Design review of an antibody Fv against SpoVG

The target was the bacterial septation protein SpoVG. Its binding site lay across several beta strands and their neighboring loops, where charged side chains sat close to aromatic and aliphatic ones.

Target sequence: MRPKAKKQQQNQERKEVSKMFEVSRIHRIEGNDTLKAFVDIKVADCVLIKGLRVMATKDDTLFVAMPSQKAEDGKYYPTVKPLSKEANQELQDAVLAAYNE

Starting Fv: VH: QVQLQQSGPRLVRPSQTLSLTCAISGDSVSSSTSSWSWIRQSPSRGLEWLGRTFYYGQLYNDYAVSVKSRITVNPDTSRNQFTLQLNSVTPEDTALYYCARSKGTGTYPIESDFDYWGQGTLVTVSS VL: QSALTQPASVSGSPGQSITISCTGTSSKVKISENVNWYQQHPDKAPKVLLYEVSQRPSGVSSRFSGSKSGNTASLTISGLQAEDQADYHCSSDLRTGKIVFGGGTKLTVL

Modelled complex:
């Protein structure tokens, strides 16, 4: 087993994913218990994704919701999906760090 | 074709409330892909965005810091219109007032460009 | 003072190109990719010419073009015509979603 090499690879991958997501705009929403902000992000400095949301649970725990579009059934469905748990975590971390600044 | 038609008084006394109405045709004030703003223009300050109202699952408002304590923007879905209410006016609130639409997408109702404007209402605040 | 600086006036002759700048007033006032330009003739409401830096709405002449470099956006009008004489306003959401306008630029066509 090579635990030292695996940790270096994991740190490298997190660093690369972290640089992949950059917050472009934060539009804060005041006076709302649930929706705290709309956020736009740049992905790999070449794609702008608009309309992510910083949301709060009943316990005031913050999380990032993906952009959603209203379908013909009247319900909202996400249009963006991180392809791994690691990518999602780095996206969450990048957006929430910028939101809390 | 979207049209915005403004109405309201053109003379308001200091300390009173300025109220204007913007009637919408060709779109809905409750559209989840549009947001509805008030903008004013004066020689001393130029164009100044005051605030907006929009629906995204529920009703939201967003106001400029300079007027936040005095402003209310309300939609009226039954009449397909939205109103400006600016309290405690002074002569510095004398301006040409516009309503305007910003068209978003299905995933994001808040864009920053205004594609349709009302005709403008010159409001004078004077004794 | 506006958070966005525009020249107060610019002038040009028919057929020439002119450029109007729009700059955040400090390193802390950063313009976004949501820079818009409006043309306003006397006694008329502003009309959007460009949105998102360089995008033209349907019906706007290709003589109007836009760009952004660093904290400065630019509107370029090529093939200047007499009807281009108007006021020009930029706007940005300054990366916050709240809208600010530049002070405006009066274009005179000589």

All structures and binding outcomes here were computer predictions, and none was measured. Numbering is sequential along each chain, with no antibody scheme applied. Binder residues are marked VH or VL, and all others belong to the target.

In the starting model, CDR-H2 lay against Ile29, Asn32, Phe38 and Arg53, while CDR-H3 reached across Arg25, His27, Phe38 and Lys50. VH Glu111 and VL Glu52 formed salt bridges with Lys50, and VL Asp93 formed one with Arg25. Each round was built on and compared with the template, meaning the best design up to that point.

In round 1, with VL p.Asp93Val + VL p.Thr96Asn introduced in CDR-L3, predicted affinity fell. The valine still rested against Arg25 but could not pair with its charge, and the asparagine, like the threonine before it, only grazed the target. VH Tyr108 also lost its packing against Arg25. The missing salt bridge was a plausible cost, though the two substitutions were not separated.

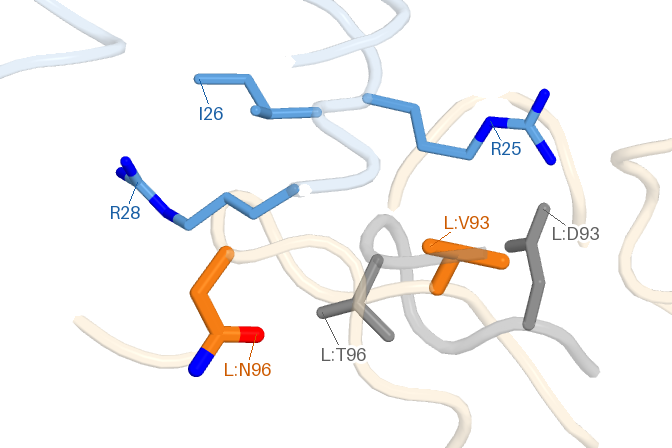
VL p.Asp93Val + VL p.Thr96Asn are shown with old side chains in gray, new ones in orange, and target Arg25, Ile26 and Arg28 in blue. Each close-up shows one of several predicted models, with close polar atoms joined by dashes; the description keeps to bonds found in a majority of the models.

When VH p.Phe54Val + VH p.Gln58Leu were made in CDR-H2 in round 2, the Fv was predicted to bind worse. The phenylalanine had brushed Ile29 and Phe38, whereas the smaller valine made no lasting contact. The leucine stayed at the fringe of Asn32, as the glutamine had. Losing either the ring or the polar amide may have mattered.

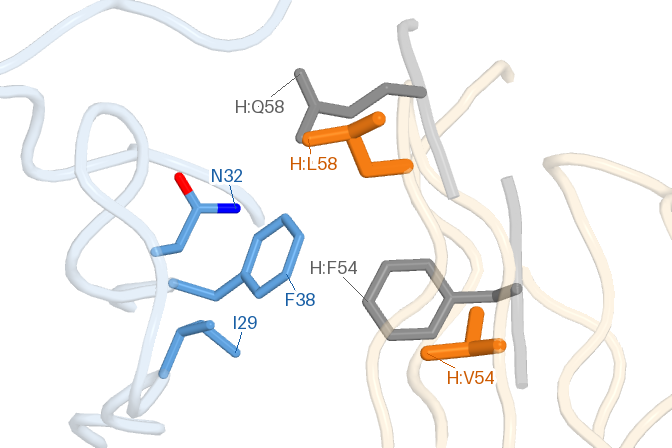
VH p.Phe54Val + VH p.Gln58Leu are shown with target Ile29, Asn32 and Phe38.

For round 3, VH p.Phe54Tyr + VL p.Asp93Val + VL p.Thr96Asn, the affinity prediction was about level, and the template stayed. The tyrosine packed against His27 and hydrogen-bonded to it, replacing the phenylalanine's faint contacts. It was the only difference from round 1, so the added hydroxyl appeared to offset the cost of the VL pair.

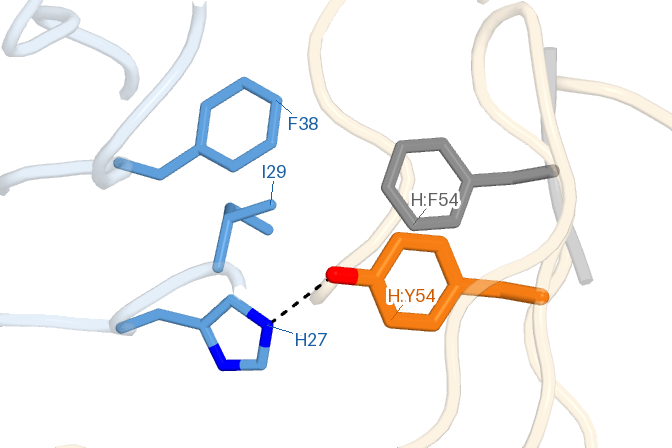
VH p.Phe54Tyr is shown with target His27, Ile29 and Phe38.

In round 4, the VH p.Arg52Tyr + VL p.Asp93Tyr variant's computed affinity decreased. In CDR-H2, VH Tyr52 turned a glancing contact with His27 into packing and a hydrogen bond. VL Tyr93 lay against Arg25 and hydrogen-bonded to Asp40, but the salt bridge was gone. The new contacts may not have repaid the lost charge or the accommodation of two rings.

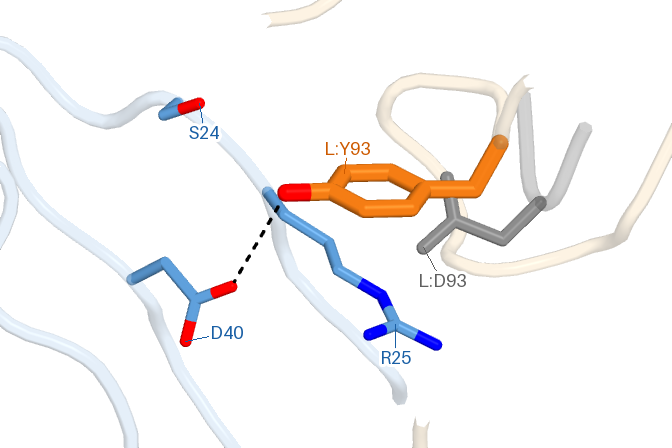
VL p.Asp93Tyr is shown with target Ser24, Arg25 and Asp40.

With VH p.Tyr56Phe + VL p.Asp93Glu introduced in round 5, modelled affinity fell. Without its hydroxyl, the CDR-H2 ring kept Phe38 but traded Arg53 for Leu35. The glutamate preserved the Arg25 salt bridge and added a hydrogen bond to His27, while VL Arg95 lost its backbone hydrogen bond with Ile26. Keeping the charge was thus not enough in this pair, and either loss could have contributed.

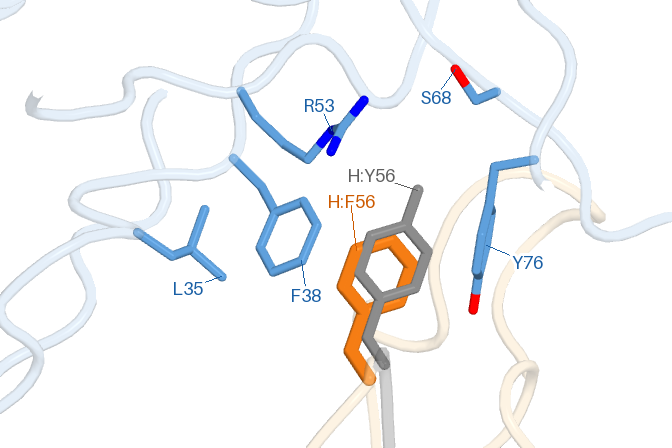
VH p.Tyr56Phe is shown with target Leu35, Phe38, Arg53, Ser68 and Tyr76.

When round 6 made VH p.Gly106Arg + VL p.Arg95Lys + VL p.Gly97Ser, the Fv was expected to bind about equally well. The CDR-H3 arginine found no stable partner where glycine had skimmed Ser68. In CDR-L3, the lysine kept the backbone bond with Ile26 and added packing against Ser24, and the serine settled against His27. None of the three was carried forward.

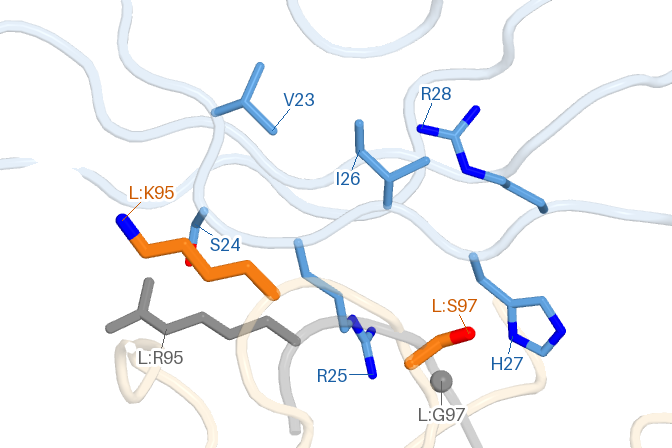
VL p.Arg95Lys + VL p.Gly97Ser are shown with the target stretch from Val23 to Arg28.

For round 7, VL p.Arg95Thr + VL p.Gly97Leu, the affinity prediction was essentially flat. The threonine gave up the backbone bond with Ile26, and the leucine lost the glycine's light contacts with Arg25 and His27. VL Glu33 gained a backbone hydrogen bond to Ser24. Either that compensated or this part of CDR-L3 had contributed little, and the template was unchanged.

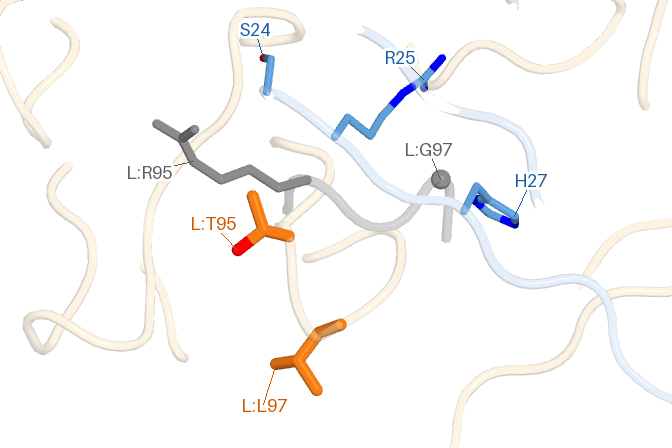
VL p.Arg95Thr + VL p.Gly97Leu are shown with target Ser24, Arg25 and His27.

In round 8, the VL p.Ile31Leu + VL p.Thr96Asn variant's predicted affinity was roughly maintained. Neither isoleucine nor leucine at VL 31, in CDR-L1, engaged the target, and VL 96 remained marginal. VL Asn34 lost its hydrogen bond to Lys50 at no evident cost. The starting design remained the template.

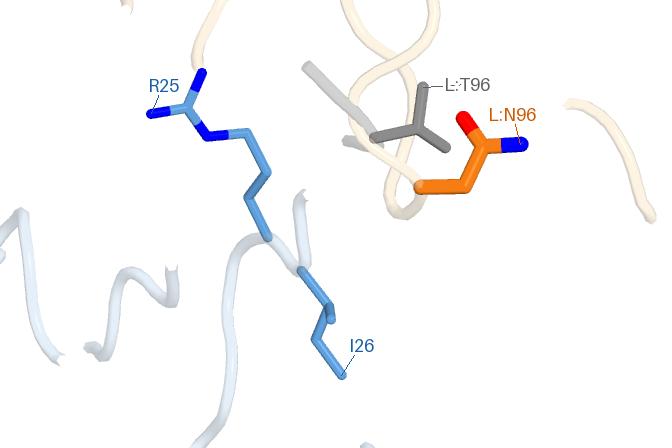
VL p.Thr96Asn is shown with target Arg25 and Ile26.

With VH p.Tyr108Val + VL p.Thr96Asn introduced in round 9, predicted affinity rose, and the variant became the template. The CDR-H3 tyrosine had hydrogen-bonded to Arg25 and lain across Arg25, Phe38, Lys50 and Gly51. The valine kept only Lys50, and the asparagine merely brushed Ile26. Elsewhere, VH Arg52 gained a hydrogen bond to His27, VH Gln58 gained one to the Gly31 backbone, and VH Thr107 packed against Pro67. The substituted residues' own contacts did not explain the gain, which may have come from the loops settling differently.

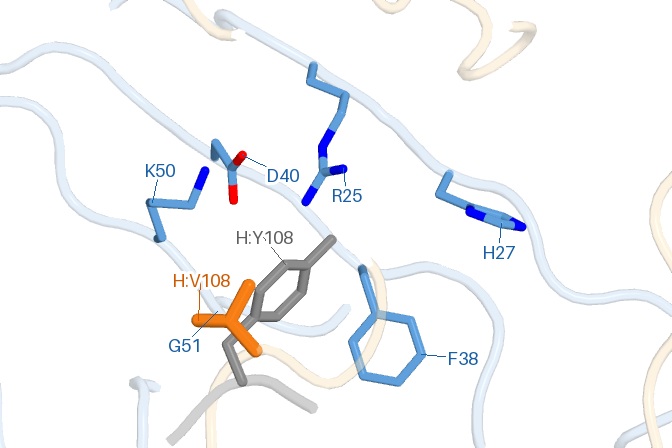
VH p.Tyr108Val is shown with target Arg25, His27, Phe38, Asp40, Lys50 and Gly51.

When VL p.Asn34Asp + VL p.Asp93Val were made in round 10, the Fv was predicted to bind worse. In CDR-L1, the aspartate replaced a hydrogen bond to Lys50 with salt bridges to Lys50 and Arg25, but also sat near the like charge of Asp40. The valine kept its packing against Arg25 without the salt bridge. Moving the acid from VL 93 to VL 34 apparently did not pay by itself.

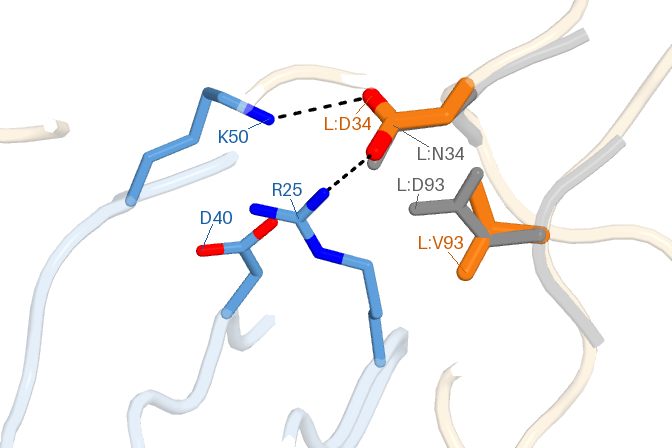
VL p.Asn34Asp + VL p.Asp93Val are shown with target Arg25, Asp40 and Lys50.

For round 11, VH p.Tyr60Ser + VH p.Pro109Phe + VL p.Glu33Val, the affinity prediction was sharply down. The CDR-H2 serine kept a hydrogen bond to Asn32 but lost the ring's packing against Ile29 and Asn32. The CDR-L1 valine kept Leu48 but lost the Lys42 salt bridge and the backbone bond to Ser24. The phenylalanine met Phe38 as proline had, although neighboring VH Ile110 came away from His27, perhaps because CDR-H3 changed shape. Any of the three could have contributed.

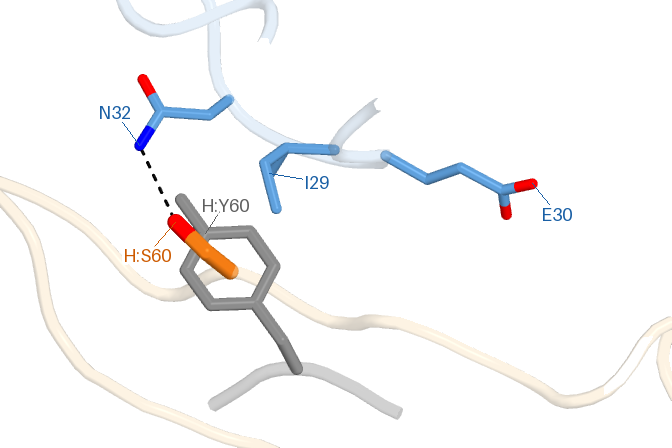
VH p.Tyr60Ser is shown with target Ile29, Glu30 and Asn32.

In round 12, the VH p.Leu59Phe + VH p.Val108Tyr variant's computed affinity was about maintained, and the template stayed. VH 59, in CDR-H2, had no consistent target contact with either side chain. The restored tyrosine regained Phe38 and Gly51, while VH Arg52 lost its bond to His27. This apparent trade cautioned against crediting round 9 to the valine alone.

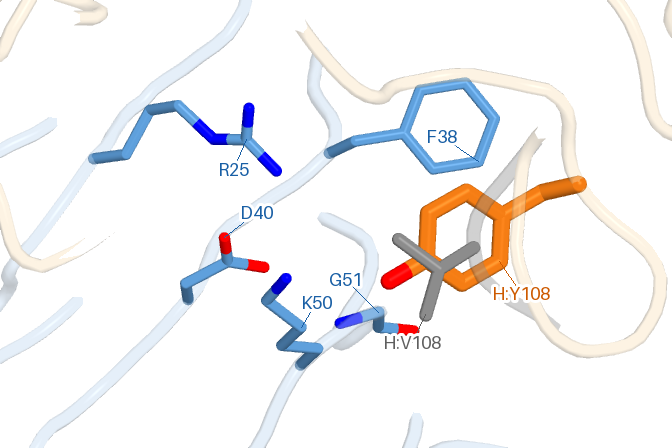
VH p.Val108Tyr is shown with target Arg25, Phe38, Asp40, Lys50 and Gly51.

With VH p.Phe54Tyr + VL p.Asp93Val introduced in round 13, predicted affinity held about steady, and neither was adopted. In this template VH Phe54 packed against His27 and Ile29, while the tyrosine concentrated on His27 and added a hydrogen bond. As in round 3, that seemed to balance the valine's loss of the Arg25 salt bridge.

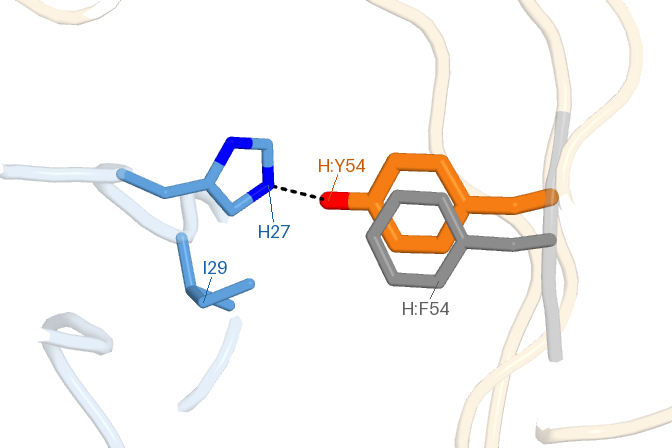
VH p.Phe54Tyr is shown with target His27 and Ile29.

When round 14 made VH p.Phe54Tyr + VL p.Asn34Asp + VL p.Asp93Val, the Fv was predicted to bind better, and all three entered the template. The tyrosine hydrogen-bonded to His27 and kept the packing against His27 and Ile29. VL Asp34 bridged Arg25 and Lys50 despite nearby Asp40, and VL Val93 rested against Arg25. Only the tyrosine distinguished this variant from round 10, and only the aspartate from round 13, so each helped in this combination. The aspartate probably restored the charge partner that Arg25 had lost.

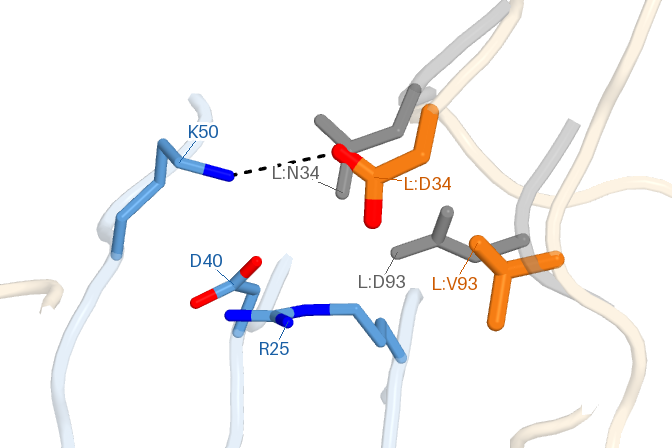
VL p.Asn34Asp + VL p.Asp93Val are shown beside target Arg25, Asp40 and Lys50.

For round 15, VH p.Tyr54Phe + VL p.Arg95Phe, the affinity prediction was far lower. Stripped of its hydroxyl, VH 54 lost the His27 hydrogen bond and only skimmed His27 and Ile29, and VH Tyr56 lost a hydrogen bond to Arg53. VL Arg95, by then salt-bridged to Glu101, gave way to a ring lying against Val23, Ile26 and Ala98. Earlier comparisons pointed to the missing hydroxyl, though this round did not isolate it.

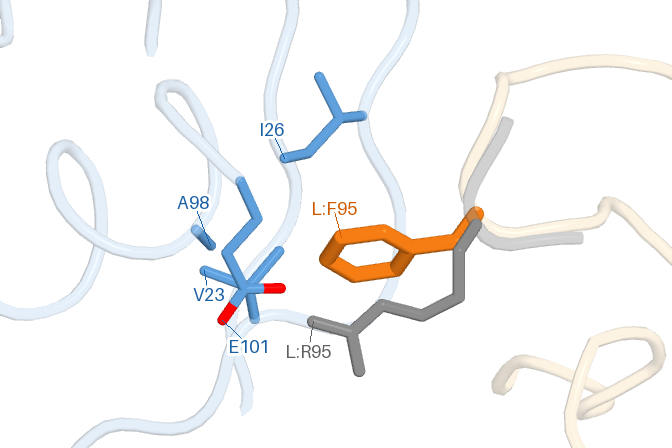
VL p.Arg95Phe is shown with target Val23, Ile26, Ala98 and Glu101.

In round 16, the VH p.Gln58Lys + VL p.Glu33Trp variant's modelled affinity decreased greatly. The lysine preserved the hydrogen bond to the Gly31 backbone. The tryptophan still touched Lys42 but lost the salt bridge to it, along with the glutamate's contacts with Ser24 and Leu48. VH Tyr56 again lost its bond to Arg53. Together with round 11, this suggested that VL Glu33 mattered, although it was never replaced alone.

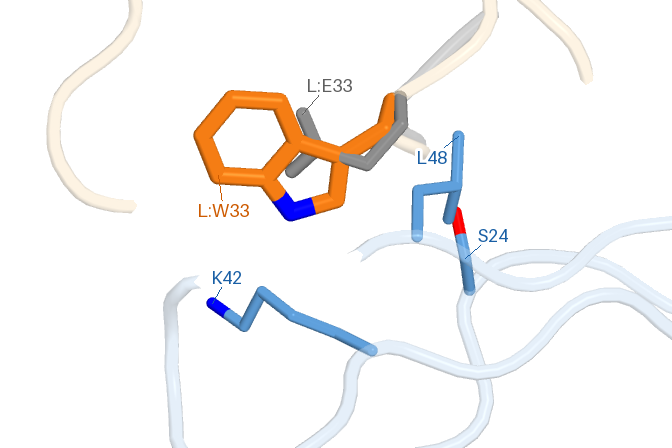
VL p.Glu33Trp is shown with target Ser24, Lys42 and Leu48.

With VH p.Gly106Asp + VL p.Arg95Phe introduced in round 17, predicted affinity rose, and both were kept. The aspartate made the same backbone hydrogen bond to Arg53 that glycine made in the template, and its charge may have suited that basic neighbor. The phenylalanine exchanged the Glu101 salt bridge for packing against Ile26, Ala98 and Glu101, plausibly covering nonpolar surface. Neither could be credited alone, but the ring was evidently acceptable here, with VH Tyr54 in place.

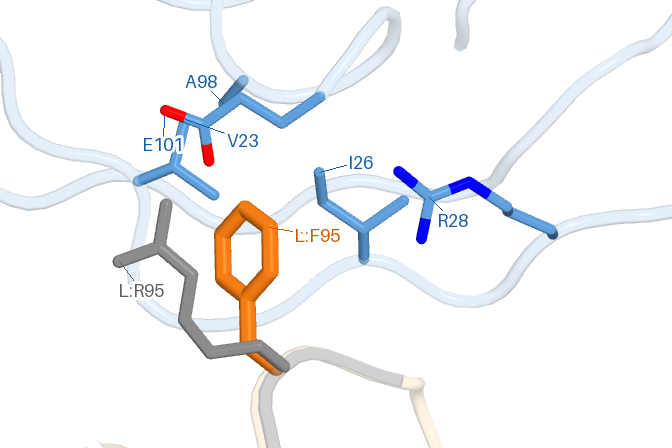
VL p.Arg95Phe is shown with target Val23, Ile26, Arg28, Ala98 and Glu101.

The round 17 design was the best overall, with a confidently modelled interface and far better predicted binding than the start. It carried VH p.Phe54Tyr + VH p.Gly106Asp + VH p.Tyr108Val + VL p.Asn34Asp + VL p.Asp93Val + VL p.Arg95Phe + VL p.Thr96Asn.

Final Fv: VH: QVQLQQSGPRLVRPSQTLSLTCAISGDSVSSSTSSWSWIRQSPSRGLEWLGRTYYYGQLYNDYAVSVKSRITVNPDTSRNQFTLQLNSVTPEDTALYYCARSKGTDTVPIESDFDYWGQGTLVTVSS VL: QSALTQPASVSGSPGQSITISCTGTSSKVKISEDVNWYQQHPDKAPKVLLYEVSQRPSGVSSRFSGSKSGNTASLTISGLQAEDQADYHCSSVLFNGKIVFGGGTKLTVL

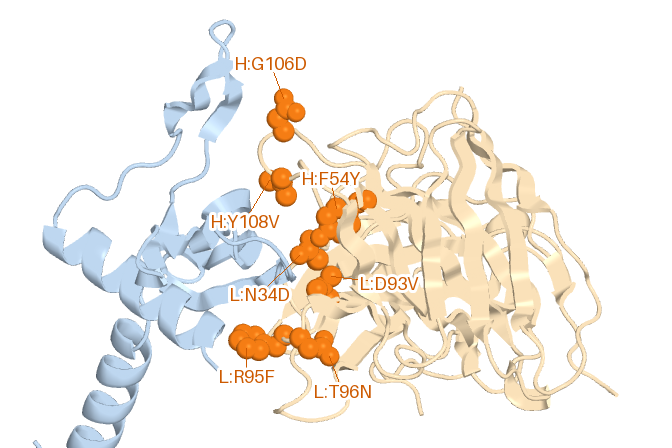
The whole final complex is shown with the target in pale blue, the binder in pale orange, and side chains that differ from the start as orange spheres.

Overall, the predictions favored acids facing the target's basic residues: VL Glu33 at Lys42, VL Asp34 between Arg25 and Lys50, and VL Glu52 and VH Glu111, both left untested, at Lys50. The best-supported single preference was tyrosine at VH 54, which gave His27 both a ring and a hydrogen-bond partner. Around it, VH Tyr56 and VH Tyr60 combined packing with hydrogen bonds, while nonpolar VH Pro109 and VH Ile110 covered Phe38. Phenylalanine at VL 95 was favored together with aspartate at VH 106, and VH 108 accommodated either valine or tyrosine.

The predictions argued against removing the acid at VL 93 without compensation, since valine there belonged to an improvement only alongside both VH Tyr54 and VL Asp34. They also disfavored variants that put a hydrophobic residue at VL 33, shrank the rings at VH 54 or VH 60, or removed the hydroxyls at VH 54 or VH 56, although each of those changes came with other substitutions.